# Side-chain swaps in a minibinder against a RelE/ParE family toxin

The target was a type II toxin-antitoxin system RelE/ParE family toxin.

Target sequence: MIKVTAHAKQRFRERFRLQFNPEIFRGGNEAYMLRKLFREAKSVDFALRQCPGRYNALCVKHGRKVRISKVRNIVFVHSEVSDETVIYTVLQEGSYLADMKF

Starting binder sequence: NLFLSESERRKRERLKEIGDAMNSIFNKMPEWEEKAARGEGEIVLRFQGEEIVLRTEKEIDAFLSELLRLSDEVNAA

Predicted starting complex, target first:
Amino acid sequence: MIKVTAHAKQRFRERFRLQFNPEIFRGGNEAYMLRKLFREAKSVDFALRQCPGRYNALCVKHGRKVRISKVRNIVFVHSEVSDETVIYTVLQEGSYLADMKF
Amino acid sequence: NLFLSESERRKRERLKEIGDAMNSIFNKMPEWEEKAARGEGEIVLRFQGEEIVLRTEKEIDAFLSELLRLSDEVNAA
């Protein structure tokens, strides 16, 4: 199961609304689109191993160990507990993560 | 500025048509998810004058991907 937080929906709208059809951002449709995009994302956790300071900051911010996965220029910050995935936020590749190589 | 060229009006119209198709899928997704557990779900919508029938998650994801591709093409034009 993939759960999308309110924070992740807010950040998707703020950071990606100009890149996608504006109708995606009506009526709470962000969650369905984010789940769809996440199913297509590939793990990029290897990049965090090369940036331990960035990893630690993300873990502190979200209160747990996090993973990252990428599709298009979207980087998902997420965790898996049991069979549940929680998407905490999305980051724009080339902005916040400019120094990370994928 | 609210003065749009004919090209810009057509672009906005195409984007709205694509977006309406996306919204039709999203609005029907909760019912589809409930029925899909029993192998019965389908989403039916009209797009560009044709009836589109989506029965599986793979078909829904593929059509959403196509709608995203079309939207990208319109924005790049």

Nothing was measured in a lab: every structure and every effect below is a computational prediction.

## Trial 1: L64I

L64, on the binder's second helix, lay against target K36. What happened to predicted binding with L64I was that it went up. I64 kept that contact and also reached target Y32 and M33, so its branching probably fitted this patch better. The variant became the template, the best design so far and the basis for further swaps.

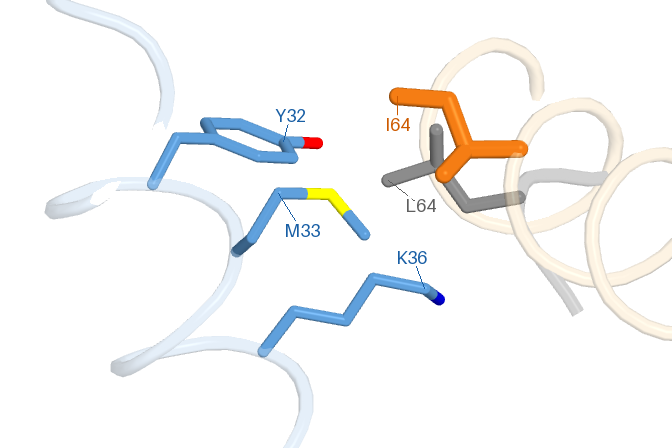
L64I, with the old side chain in gray, the new one in orange and target Y32, M33 and K36 in blue. These views use one predicted model apiece and draw its polar contacts as dashes; the text counts only contacts that most of the models share.

## Trial 2: L68Q

Binder L68, a turn further along, touched target F20 and M33. With L68Q, predicted binding deteriorated sharply versus the template, which was kept. The variant could not be placed reliably on the target. A polar amide was probably a poor partner for these two hydrophobic side chains.

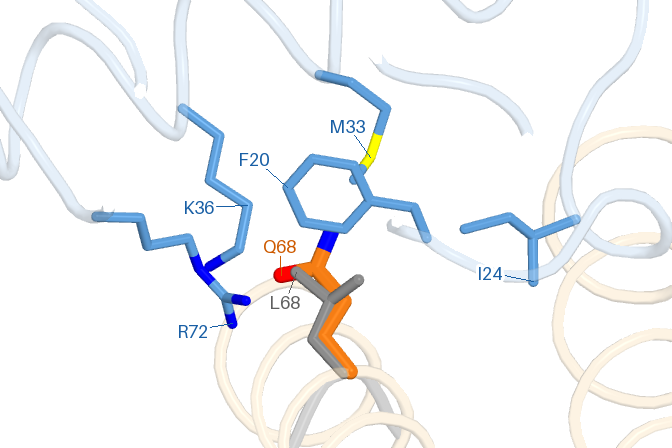
L68Q laid onto the earlier pose, with target F20, I24, M33, K36 and R72.

## Trial 3: N27D

N27, on the binder's first helix, had no consistent contact with the target. When N27D was introduced into the template, predicted binding held steady. D27 found no lasting partner either, which may explain why the added charge mattered little. The swap was not kept.

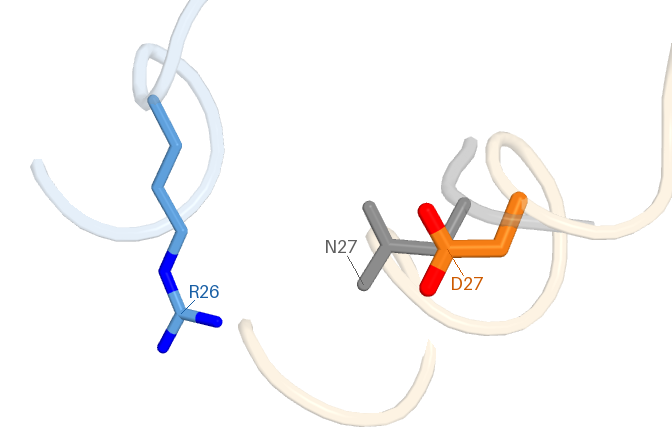
N27D, shown with target R26.

## Trial 4: M22Y+L68M

M22, on the binder's first helix, touched target I24, while binder L68 met target F20 and M33. What happened with M22Y+L68M was that modelled binding went up, and the pair entered the template.

Y22 spread across target N21, E23 and I24, and M68 reached target F20, L37 and R72. Binder N23 also gained contact with target E23 and a hydrogen bond to target R26. A broad ring and a flexible hydrophobic chain may each have covered more surface, but this trial could not separate their effects.

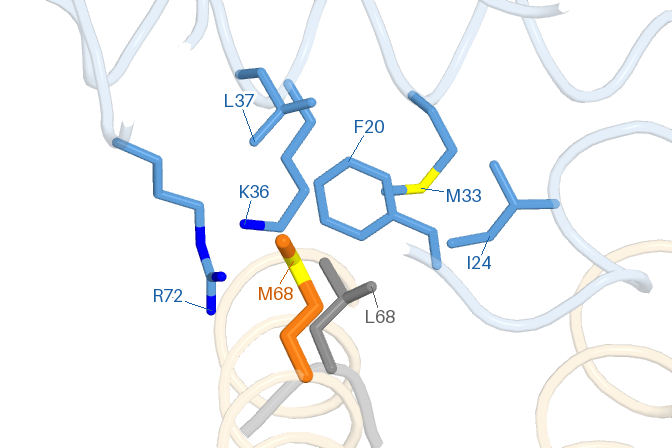
L68M among target F20, I24, M33, K36, L37 and R72.

## Trial 5: M68Y

Binder M68 sat among target F20, L37 and R72. With M68Y, computed binding deteriorated greatly versus the template, so methionine stayed. No dependable bound arrangement emerged. Since the site had accepted leucine and methionine but not glutamine, it seemed to prefer a medium-sized nonpolar chain, with tyrosine probably too bulky and rigid.

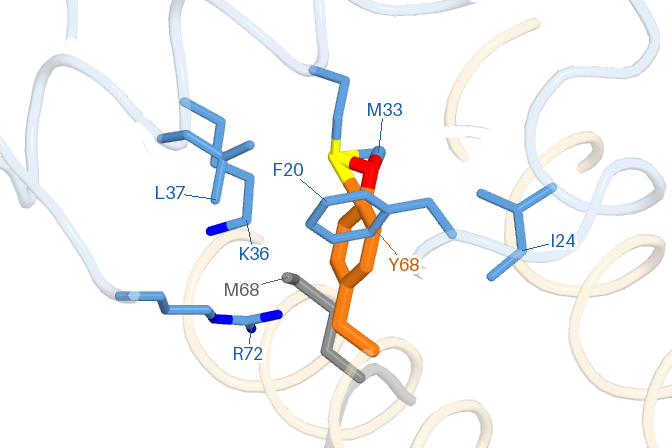
M68Y, with target F20, M33, L37 and R72 among the residues drawn.

## Trial 6: G19A+D72E

G19, on the binder's first helix, only grazed target N21 and E23, while D72, on its second, formed a salt bridge with target R72. When G19A+D72E was introduced, predicted binding declined steeply, and the pair was dropped. The binder's placement became uncertain. The added methyl might have crowded the target, or the longer acid might have misaligned the salt bridge; neither swap was tested alone.

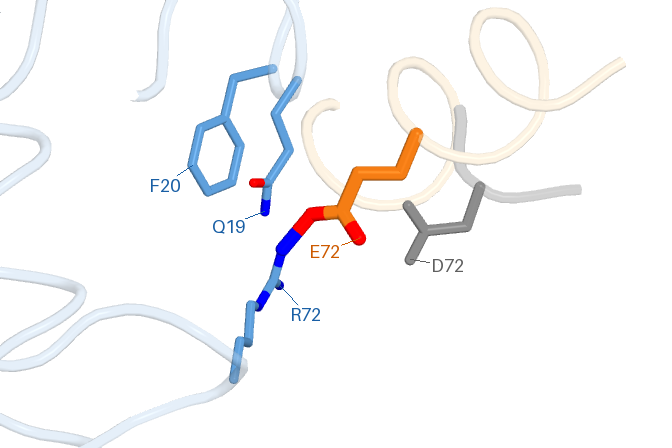
D72E, shown with target Q19, F20 and R72.

## Trial 7: L15Y+M68L

L15, on the binder's first helix, made a backbone hydrogen bond to target N21, and binder M68 touched target F20, L37 and R72. What happened to predicted binding with L15Y+M68L was that it went down, leaving the template unchanged.

The binder shifted, with Y15 against target I24 and L68 against target F20, F25 and M33. Binder Y22 left target N21, E23 and I24 for F25 and M33. This rearrangement may have been the cost, although this trial alone could not assign it to either swap.

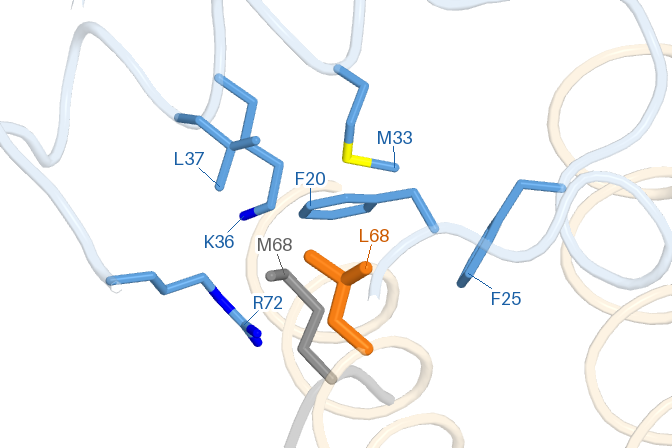
M68L among target F20, F25, M33, K36, L37 and R72.

## Trial 8: F26N

F26, on the binder's first helix, rested on target E23, I24, N29 and M33. With F26N, modelled binding deteriorated severely versus the template, and F26 was retained. The prediction settled on no trustworthy complex. A small polar amide probably could not replace the ring's broad hydrophobic surface.

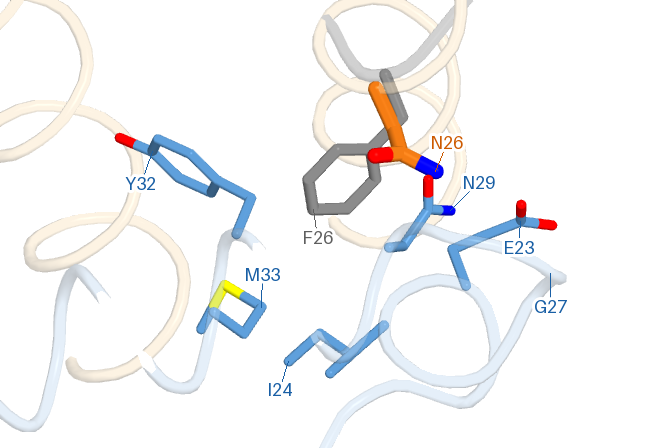
F26N overlaid on the earlier pose, with target residues including I24, N29, Y32 and M33.

## Trial 9: L15Y

Binder L15, with its backbone hydrogen bond to target N21, was now swapped alone. When L15Y was introduced into the template, predicted binding held steady, and the swap was not adopted. Y15 only brushed target N21, suggesting that this side chain mattered little. That pointed to M68L, alone or in concert with Y15, as the source of the decline in trial 7.

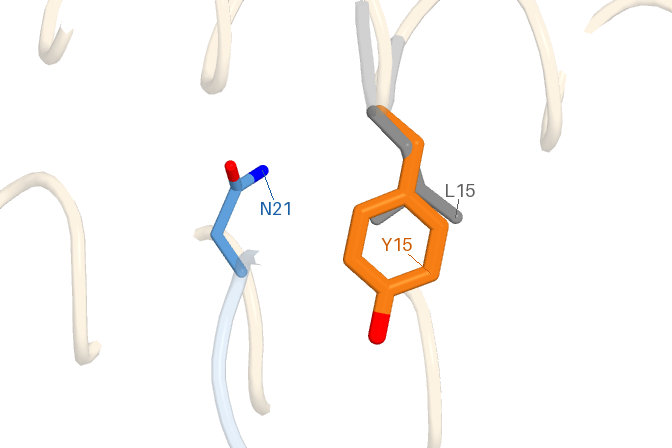
L15Y, shown with target N21.

## Trial 10: G19V+S65R

Binder G19 lightly touched target N21 and E23, and S65, on the binder's second helix, hydrogen-bonded to target K36 and E40. What happened with G19V+S65R was that computed binding went far down, and neither swap was kept. No reliable pose was found. Arginine might have been repelled by target K36, or valine might have needed more room than glycine left, but the two effects were not separated.

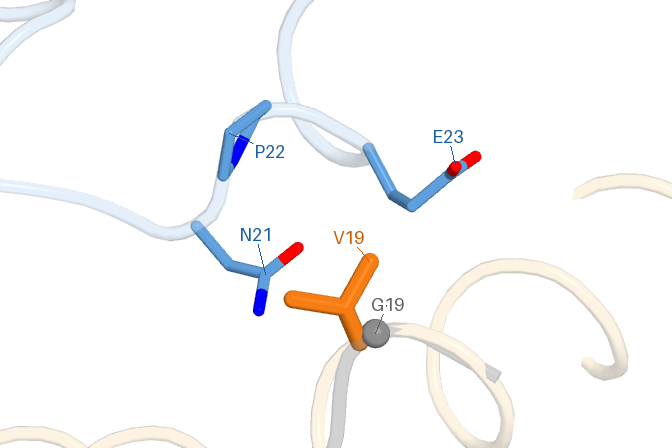
G19V laid onto the earlier pose, with target N21, P22 and E23.

## Trial 11: Y22R

Binder Y22 covered target N21, E23 and I24. With Y22R, predicted binding deteriorated sharply versus the template, so tyrosine remained. The complex was too uncertain for contacts to be read. Methionine and tyrosine had both served here, suggesting that nonpolar packing on target I24 mattered more than a possible charge pair with target E23.

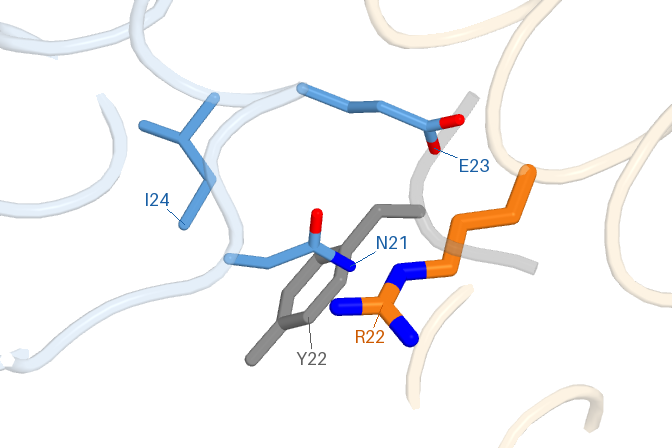
Y22R, shown with target N21, E23 and I24.

## Trial 12: D61F

D61, on the binder's second helix, hydrogen-bonded to target Y32, lay against target K36 and formed a salt bridge with target R39. When D61F was introduced, modelled binding declined greatly, and the swap was discarded. The binder had no well-defined position. Phenylalanine could supply neither the hydrogen bond nor the negative charge, which probably made it a poor match for this basic patch.

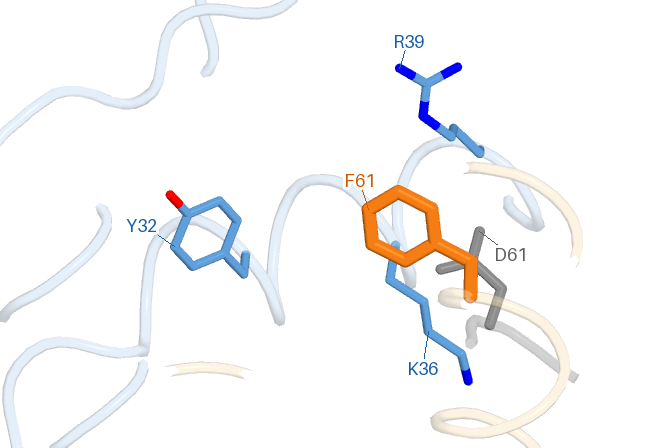
D61F, shown with target Y32, K36 and R39.

## Trial 13: N27H

Binder N27 hydrogen-bonded to target R26 in this template, a contact absent at trial 3. What happened to predicted binding with N27H was that it went down steeply, so N27 stayed.

H27 made no consistent target contact. Binder Y22 lost target N21 and E23, and binder N23 also lost target E23, although binder D20 gained a salt bridge with target R26. The lost hydrogen bond and disturbed packing along the first helix may together explain the drop.

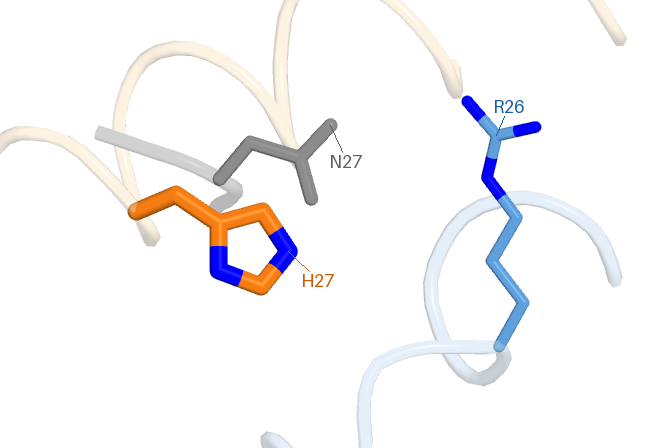
N27H, shown with target R26.

## Trial 14: R69M

R69, on the binder's second helix, had no regular partner on the target. With R69M, computed binding held steady versus the template. M69 had no partner either, so the position probably lay outside the interface despite adjoining binder M68. The swap was not carried forward.

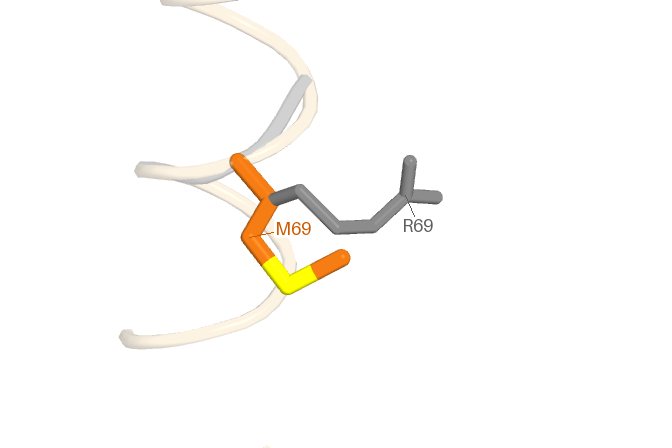
R69M, with no target residue near enough to be drawn.

## Trial 15: D61E+I64L

Binder D61 engaged target Y32, K36 and R39, and binder I64 touched target Y32, M33 and K36. When D61E+I64L was introduced, predicted binding declined severely, and the template stood. No credible docking resulted. I64L undid the favorable swap of trial 1, and glutamate may have carried the charge too far out for the existing polar contacts, but each swap's share was unknown.

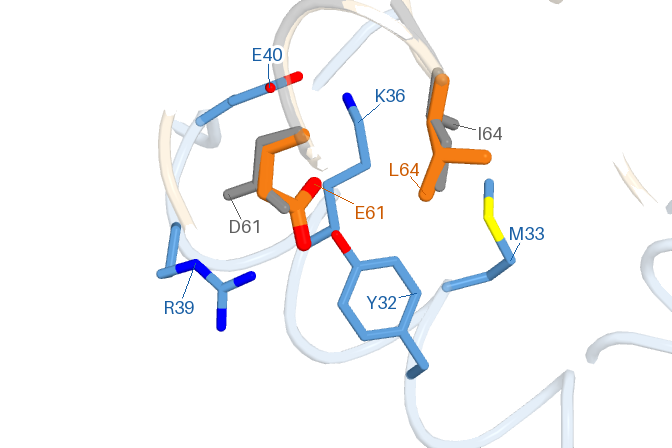
D61E+I64L overlaid on the earlier pose, with target Y32, M33, K36, R39 and E40.

## Trial 16: F26H+S65Q

Binder F26 lay on target E23, I24, N29 and M33, while binder S65 hydrogen-bonded to target K36 and E40. With F26H+S65Q, modelled binding deteriorated greatly versus the template, and both swaps were dropped. The binding geometry was left unresolved. A more polar residue at position 26 would fit the loss seen with F26N, although the longer glutamine at 65 could also have contributed.

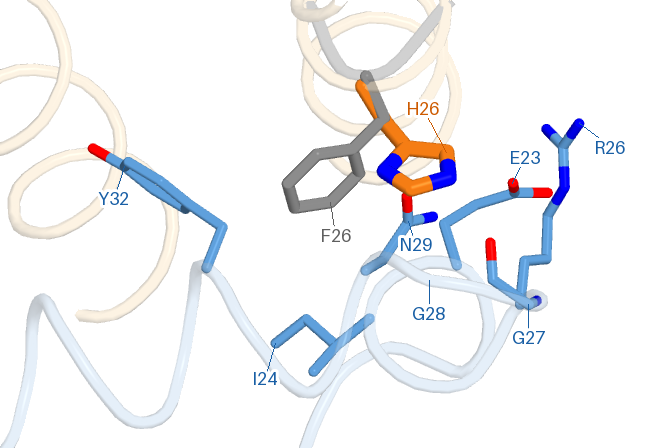
F26H laid onto the earlier pose, with target residues including E23, I24, N29 and Y32.

## Trial 17: Y22H+N23D

Binder Y22 touched target N21, E23 and I24, and its neighbor N23 touched target E23 and hydrogen-bonded to target R26. What happened with Y22H+N23D was that predicted binding went far down, so the pair was rejected. The variant had no dependable pose. Histidine may have offered too little nonpolar surface, or aspartate may have been repelled by target E23; the trial did not distinguish these.

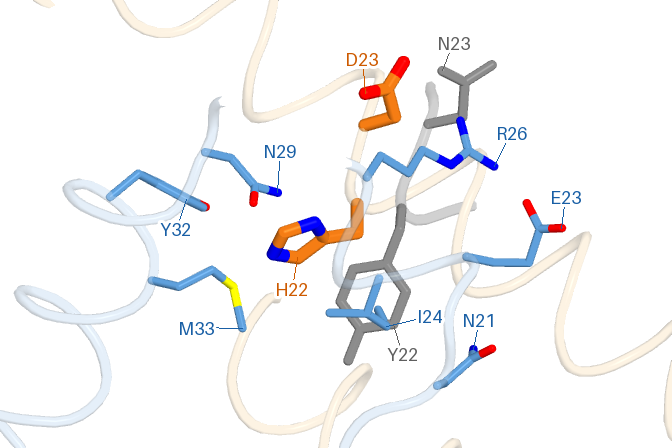
Y22H+N23D, with target N21, E23, I24 and R26 among the residues drawn.

## Trial 18: S71Q

S71, toward the end of the binder's second helix, made no lasting contact with the target. With S71Q, predicted binding improved greatly over the template, and the variant replaced it.

Q71 lay against target F20 and N21 and hydrogen-bonded to the latter. Binder I18 also reached target N21, and binder N75 hydrogen-bonded to the backbone of target Q19, while binder Y22 and N23 lost target E23, and N23 its bond to target R26. The longer side chain probably spanned a gap that serine could not, tying the helix to this target loop.

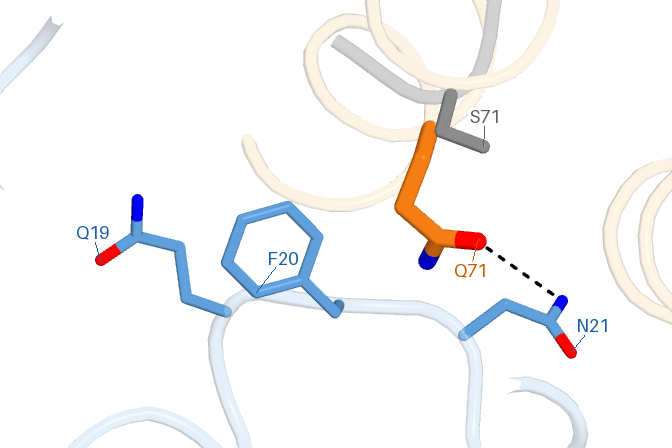
S71Q, shown with target Q19, F20 and N21.

## Trial 19: G19S

Binder G19 made only glancing contact with target N21 and E23. When G19S was introduced into the template, computed binding held steady, and glycine was kept. S19 hydrogen-bonded to target N21 while binder L15 lost its backbone bond to that residue, possibly an even trade. Glycine thus seemed dispensable in this template, though the roles of alanine and valine in the earlier pairs remained open.

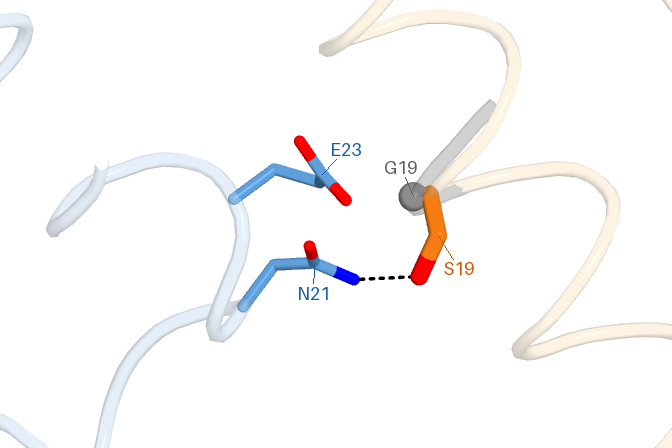
G19S, shown with target N21 and E23.

## The final design

The best design was that of trial 18. It carried M22Y+L64I+L68M+S71Q, had a confidently modelled interface and was predicted to bind far better than the starting binder.

Final binder sequence: NLFLSESERRKRERLKEIGDAYNSIFNKMPEWEEKAARGEGEIVLRFQGEEIVLRTEKEIDAFISELMRLQDEVNAA

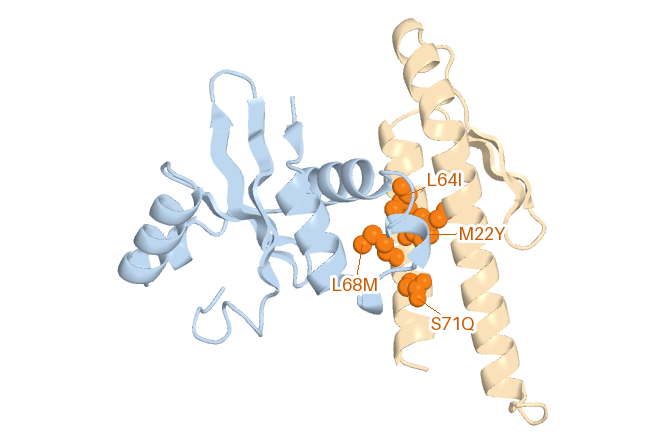
The whole final complex, with the target in pale blue, the binder in pale orange and the side chains that differ from the start as orange spheres.

## What the target wants from a binder

The predictions favored a hydrophobic center built from both binder helices. The first supplied Y22 against target N21 and I24, and F26 against target I24, N29, Y32 and M33. The second supplied a branched I64 against target Y32, M33 and K36, and a flexible, medium-sized M68 against target F20, L37 and R72.

Around that center, they favored polar side chains of suitable charge and reach. Binder E57 and D61 paired with target R39, binder D72 with target R72, and the small binder S65 hydrogen-bonded to target K36. The largest predicted gain came from glutamine at binder position 71, long enough to reach the target loop at F20 and N21.

The predictions argued against glutamine or tyrosine at binder position 68, asparagine at 26, arginine at 22, phenylalanine at 61 and histidine at 27. Longer side chains at 65, and glutamate at 61 or 72, were suspect but tested only in pairs. The single swaps at binder positions 15, 19 and 69 made little predicted difference.